Side-chain chemistry at a nanobody interface with Sphingomonas CheW

A surface built from β-strands poses a mixed chemical problem: a binder must cover nonpolar side chains while accommodating the backbone groups and charges that lie among them. The site examined here, on the chemotaxis protein CheW from Sphingomonas, was of this kind.

Target sequence: MTALHLIVRIAGQQVALPAGPVDSVIRIDTISPVPCVPSHIAGLVALRSRVLTIVDCLDSLGLGRSLRTGVQCAVAVTIDGHRYGLLVDAVLDVVTIAEAPRPVDLALSPGWARAACGLVEHDGAALLLLDPAALVAGPAAA

Starting nanobody: DVQLQASGGGSVQAGGSLRLSCVASQNDFGDALMGWYRQVPGSQRERVALITEDWESYAGSVEGRFTISRDNAKNSIYLQMNNLKPEDSAVYYCRAFSKGDYWGQGTQVTVSS

Modelled complex:
């Protein structure tokens, strides 16, 4: 049972990510664009001799592209042996949430519905629990 | 397991400065998400600052006054606290998160008017 979660802000909302896949939180200045990738793939970043594929979580959720100005915050994750950086507005905390996530009983837009895998309680509020793999995968091709 | 030892607390008048230190007992400190939290009796611990090798952030109430830093060679993080206010009085705890969640024992900071 994984009890640790990262509390982050994406698209102005506080959401939870499971801590298990998380390697670190990183600062990104410059993203190297890559041609012919889905729009939610912002590009690549080289960090300490490692290359991360940067995911625009706003775009992955179908909410348009993030502004990529200034220093940006990303949650570094490993999914199926591949390294990604999930662009987030902020990392707010790391918390223990021992209760199992409950089913999502909210009407969600398609992007949120695809990425959300439950609801968790934190500080008296219900937060969507997002699946990092779904954020990486992005919306289905049209 | 990681063991964390926090130090550097004390009493200071408002407007003064203190520097907290936290030493980790174990290796590979560079990938850990670390930070400082504080707690006033009867309240939940609140985040003060977080740091990784490549990133740091602050609670709004301390931004511009506090600076978190790390020294990987010494397995340490620090909190430089400037322009201290009475509302900064609390027990300050360091924390390390990687594959586990580890807390130091805390160090008291008291700021008098």

Numbering is sequential along each chain and follows no antibody scheme. All structures and outcomes were computational predictions, and none was measured in a laboratory.

Initially, the binder's CDR2 loop lay against target V25, I26 and R27, and CDR3 against a patch including target L4 and V94. Binder D31 and D54 formed salt bridges with target R48. Each variant was compared with its parent, the best design up to that point.

1. Introducing D31Y, T52M, D54I and D101V was predicted to weaken binding greatly. The variant could not be placed reliably on the target, so any explanation rests on the parent. Both acids paired with target R48 were removed, and a longer side chain replaced binder T52, which had hydrogen-bonded to the backbone of target V25. Lost charge pairing and crowding may both have contributed.

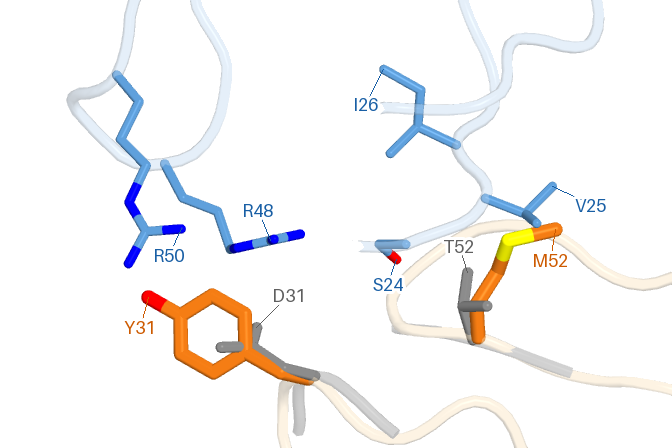
D31Y and T52M, overlaid on the parent's pose near target V25 and R48, with old side chains gray, new ones orange and target residues blue. In every panel, a dashed line is a polar contact in that particular model; the text follows the consensus of the predictions, so the two can differ.

2. The E53D and R95S variant was predicted to bind better than the parent, and it was carried forward. Binder residue 53 only grazed target R48 with either acid. In CDR3, serine gave up the arginine's packing against target V94 and its hydrogen bond to that residue's backbone, while binder F97 lost contact with target A19. These losses did not explain the gain.

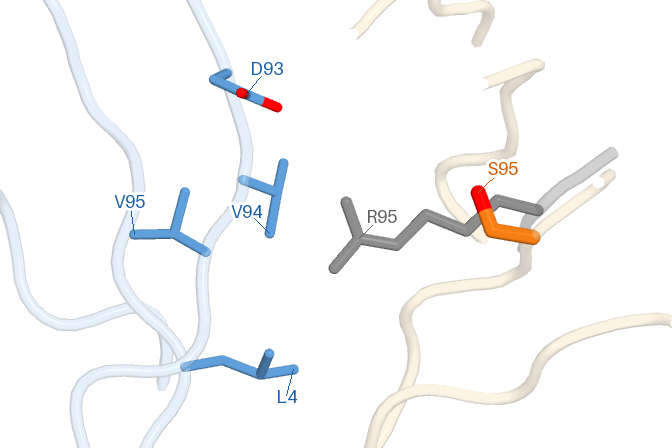
R95S beside target L4, D93 and V94.

3. With L33I and D54N in place, the modelled binder outperformed the parent and replaced it. In CDR1, isoleucine preserved the contact with target V94. Asparagine kept the packing on target I26 and the backbone hydrogen bond with R27, lost the L47 contact and R48 salt bridge, and added a hydrogen bond to the R27 backbone. An amide can donate a hydrogen bond where a carboxylate cannot, which may suit this strand, although neither substitution was tested alone.

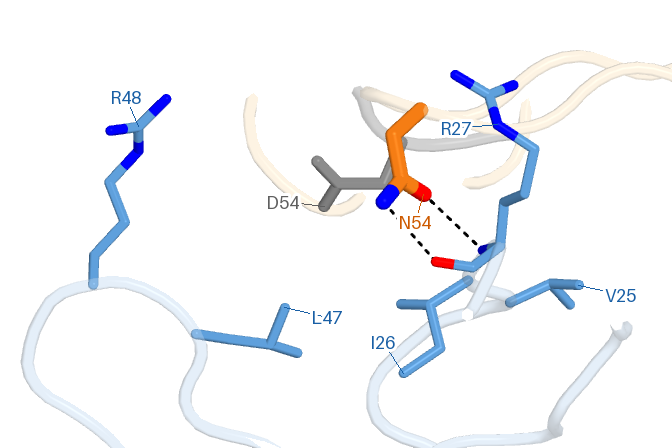
D54N among target I26, R27, L47 and R48.

4. After L50K and S57F, predicted binding fell far below the parent's, and no dependable pose emerged. Both CDR2 positions had made only marginal contact, L50 with target D93 and V94, and S57 with target V91. A nearby acid might seem to invite lysine, but partly burying a charge can cost more than pairing returns. The bulky phenylalanine was another possible cause.

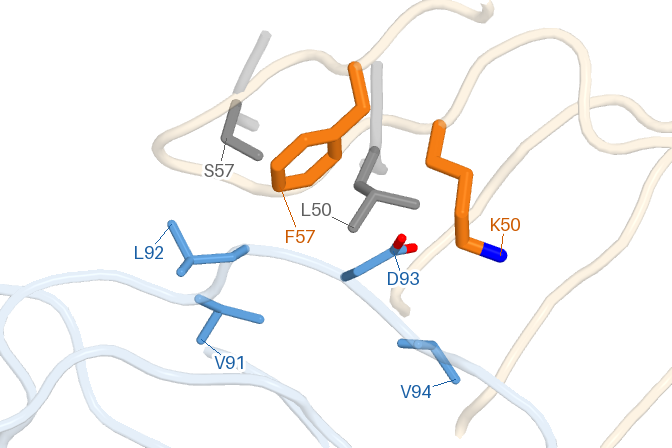
L50K and S57F near target V91, D93 and V94.

5. With T52K, the binder ranked far below the parent in predicted binding. Threonine had rested against target V25 and hydrogen-bonded to its backbone. The variant's placement was uncertain, but a long, charged side chain probably could not fit where a short hydroxyl-bearing one had approached the strand.

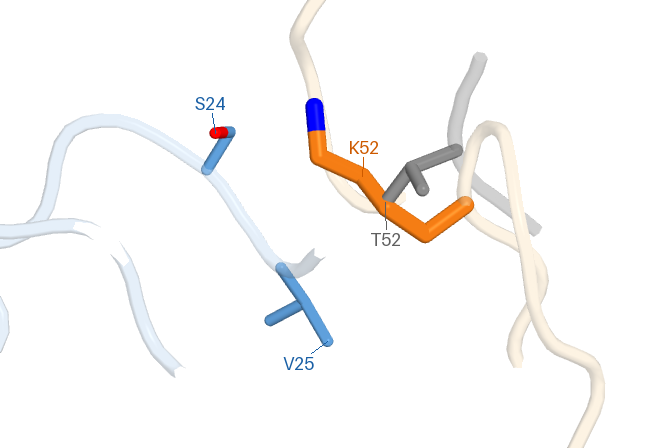
T52K beside target S24 and V25.

6. The computed effect of L50Y and E56S was a large reduction in binding, with no well-defined complex. Binder L50 had only skimmed target D93 and V94, as E56 had target R27. Such light contacts explained little, though an oversized ring or the loss of an acid near the arginine could have mattered.

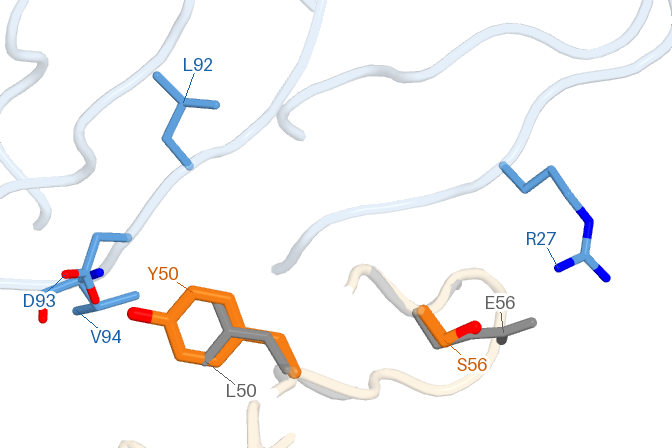
L50Y and E56S, overlaid on the parent's pose near target R27, D93 and V94.

7. When D31N, F97P, G100S and D101Q were introduced, binding was predicted to weaken sharply, and the pose became uncertain. In the parent, F97 had covered target L4 and V94 and D101 had leaned on target L4, while D31 and G100 were peripheral. Adding proline and removing glycine both restrict the backbone, so CDR3 may have lost its shape as well as its aromatic contact.

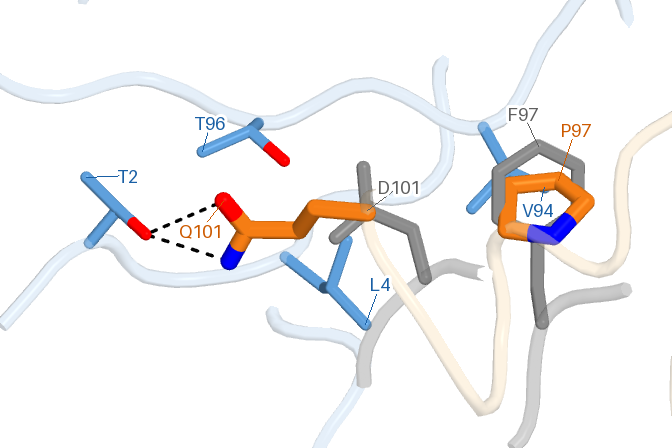
F97P and D101Q near target L4, V94 and T96.

8. The variant carrying W55F, F97L, S98L and G100V was expected to associate far less readily than the parent. Binder W55 had spanned target V25, I26, C73 and V91, a nonpolar surface that phenylalanine would probably cover less fully. With three simultaneous CDR3 changes near target L4 and no trustworthy pose, the loss could not be assigned to that position alone.

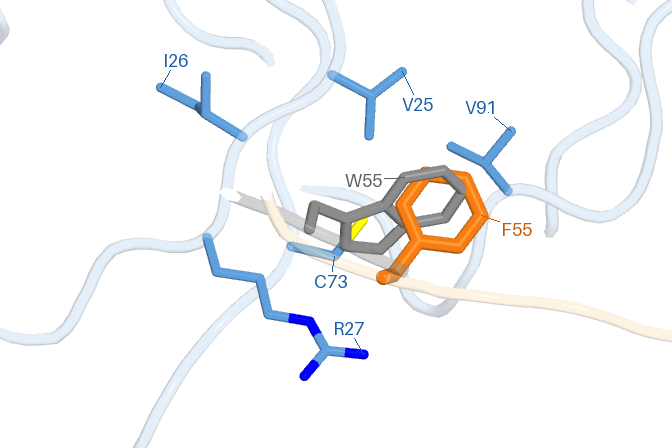
W55F among target V25, I26, C73 and V91.

9. With T52S in place, the binder was predicted to outbind the parent, and the substitution was retained. Serine kept both the contact with target V25 and the hydrogen bond to its backbone. Binder I33 gained contacts with target L6 and V25, and binder D53 took over from N54 against target I26. Removing a methyl group while keeping the hydroxyl apparently let neighbouring residues settle closer.

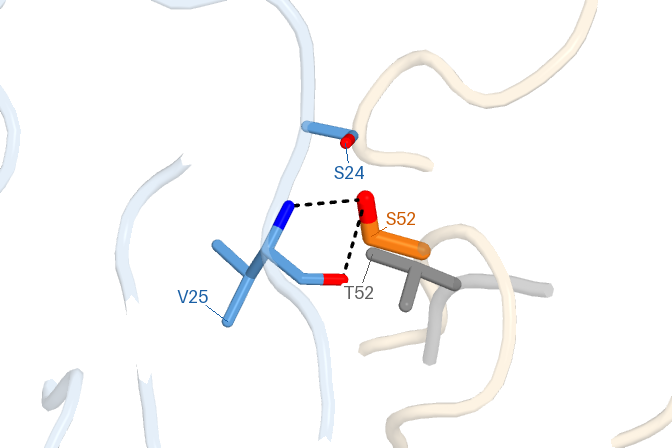
T52S beside target S24 and V25.

10. Following A32E, I33T, F97G and D101N, modelled binding dropped steeply, leaving no credible pose. Binder I33 had contacted target L6, V25 and V94, and F97 had contacted target L4 and V94, so threonine and glycine plausibly removed useful nonpolar surface. The new glutamate might also have been repelled by target D23.

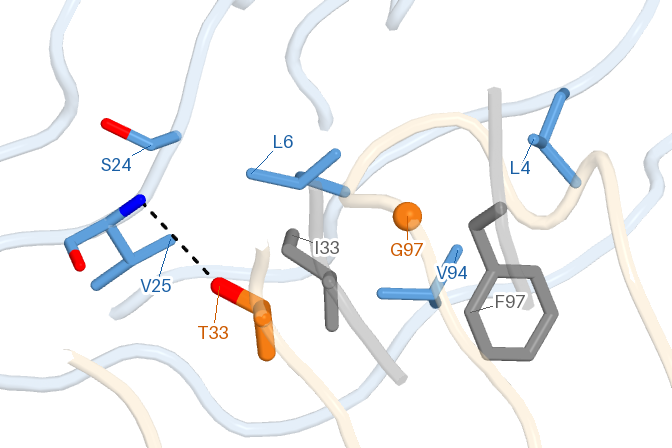
I33T and F97G near target L4, L6, V25 and V94.

11. With D31Y, L50R, S57L and F97I, the design was predicted to rank far beneath the parent, and its contacts could not be assigned. Binder L50 had lain against target D93, yet for a second time a variant with a basic residue there fared poorly. Branching at binder position 97, beside target L4 and V94, could also have altered packing, but the effects were inseparable.

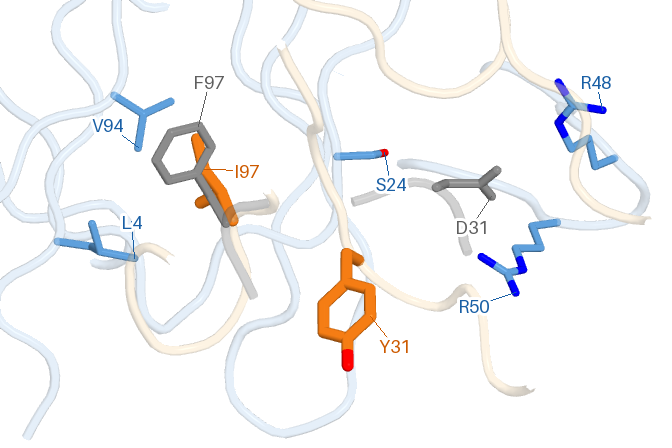
D31Y and F97I, overlaid on the parent's pose near target L4, R48 and V94.

12. The predicted effect of S52Y was a severe reduction in binding, and no reliable arrangement was found. Tyrosine has a hydroxyl, but holds it at the far end of a rigid ring. It probably could neither fit against target V25 nor reproduce serine's hydrogen bond to that backbone, consistent with the lysine result.

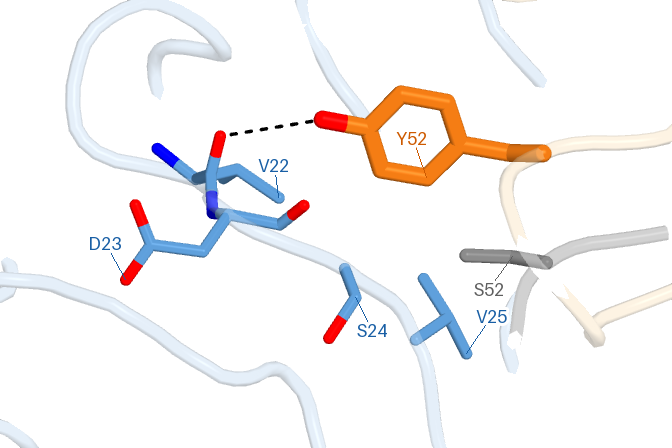
S52Y near target V22, D23, S24 and V25.

13. Introducing A32I left predicted binding about the same, and the parent was kept. Alanine had only brushed target D23, whereas isoleucine packed against target V22. Meanwhile, binder D101 lost its contact with target L4, so a gain in CDR1 may have been offset in CDR3.

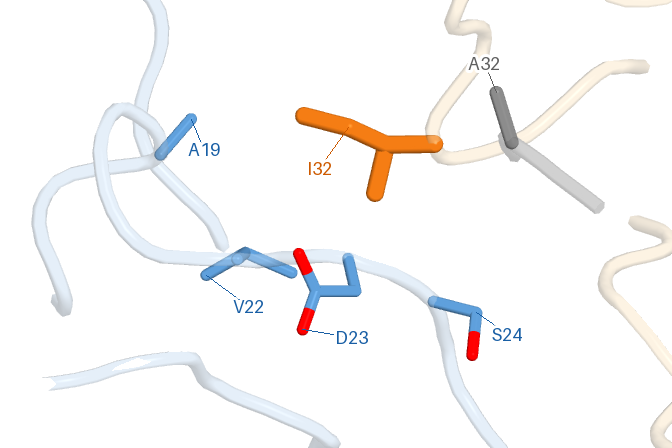
A32I near target A19, V22 and D23.

14. The D31Y and D101F variant was computed to bind less well than the parent. Aspartate 31 had sat at the fringe of the interface, whereas tyrosine packed against target R48 and hydrogen-bonded to it. Phenylalanine maintained the contact with target L4. The contacts therefore did not account for the decline.

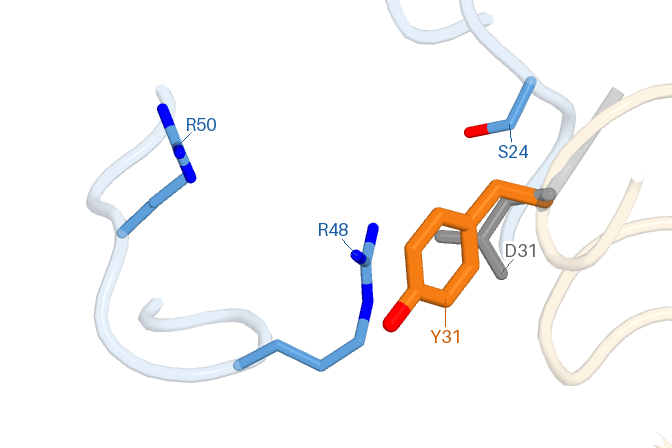
D31Y beside target S24, R48 and R50.

15. With I33Y and E56P in place, the modelled binder fell far short of the parent and had no settled pose. Binder I33 had fitted among target L6, V25 and V94, where tyrosine was probably too large. Proline removed the acid that had formed a salt bridge with target R27, and may also have distorted CDR2.

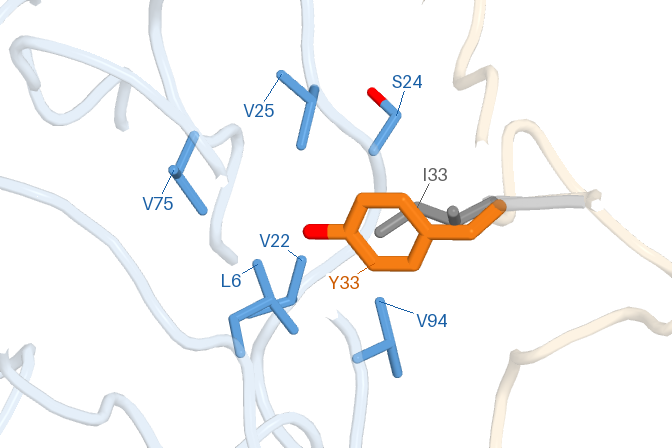
I33Y among target L6, V25 and V94.

16. After D28I, D31F, S95R and F97V, predicted binding rose, and the variant became the parent. The restored arginine again packed against target V94 and hydrogen-bonded to its backbone. Valine kept the contact with target V94 but not L4, while binder A32 gained target V22 and binder I33 lost target L6. Because the new I28 made no persistent contact and F31 only grazed target D23, the CDR3 pair offered the more plausible explanation, though this was not isolated.

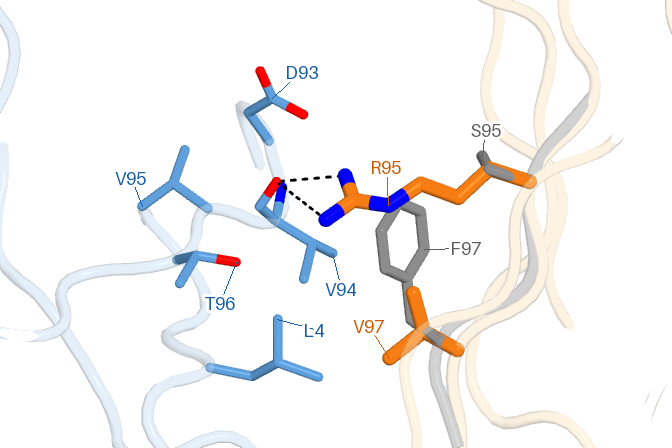
F97V and S95R near target L4, D93 and V94.

17. With F31Y, L50D, D53N and R95E, predicted binding ranked far below the parent's, and the pose was unresolved. Binder D53 had formed a salt bridge with target R48, which asparagine cannot do, and glutamate cannot donate arginine's hydrogen bond to the target V94 backbone. The two new acids may also have been repelled by target D93.

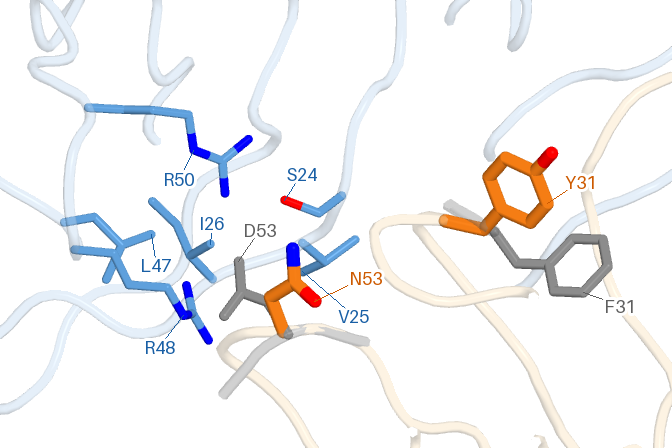
D53N and F31Y, overlaid on the parent's pose near target I26 and R48.

Variant 16 was the best design overall. It carried D28I, D31F, L33I, T52S, E53D, D54N and F97V, had a confidently modelled interface, and was predicted to bind far better than the starting nanobody.

Final sequence: DVQLQASGGGSVQAGGSLRLSCVASQNIFGFAIMGWYRQVPGSQRERVALISDNWESYAGSVEGRFTISRDNAKNSIYLQMNNLKPEDSAVYYCRAVSKGDYWGQGTQVTVSS

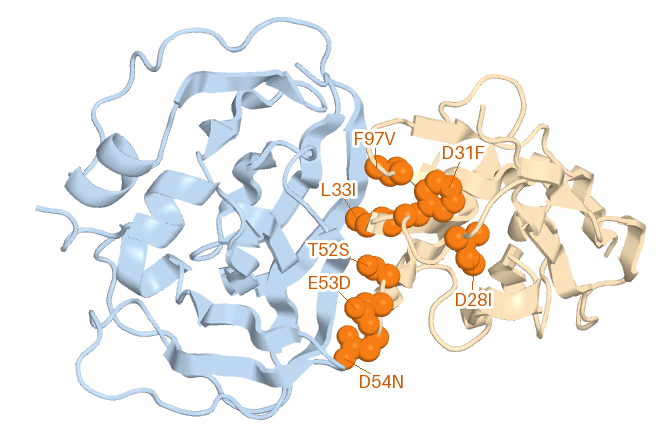
The final complex, with the target pale blue, the binder pale orange and side chains that differ from the start as orange spheres.

Taken together, the predictions favored a binder that hydrogen-bonds to the target's strand backbones and covers the nonpolar side chains beside them. The clearest preference, established by single substitutions, was for a small hydroxyl-bearing residue at binder position 52, facing target V25, with serine preferred to threonine. In the rest of CDR2, the best design used an acid at 53 to pair with target R48, an amide at 54 for the target R27 backbone, and tryptophan at 55 across target V25, I26, R27, C73 and V91.

Around target V94, the favored arrangement had compact hydrophobic residues at binder positions 33 and 97 and arginine at 95, although serine at 95 also appeared in an improved variant. Framework Y37 and R47 hydrogen-bonded to target D93 and the L92 backbone, respectively, and were never varied.

The predictions argued most directly against long or bulky side chains at binder position 52. With less certainty, because the substitutions came in groups, they also disfavored charged or aromatic replacements for L50, threonine or tyrosine at 33, tyrosine at 31, proline in the contacting loops, and new acids near target D93.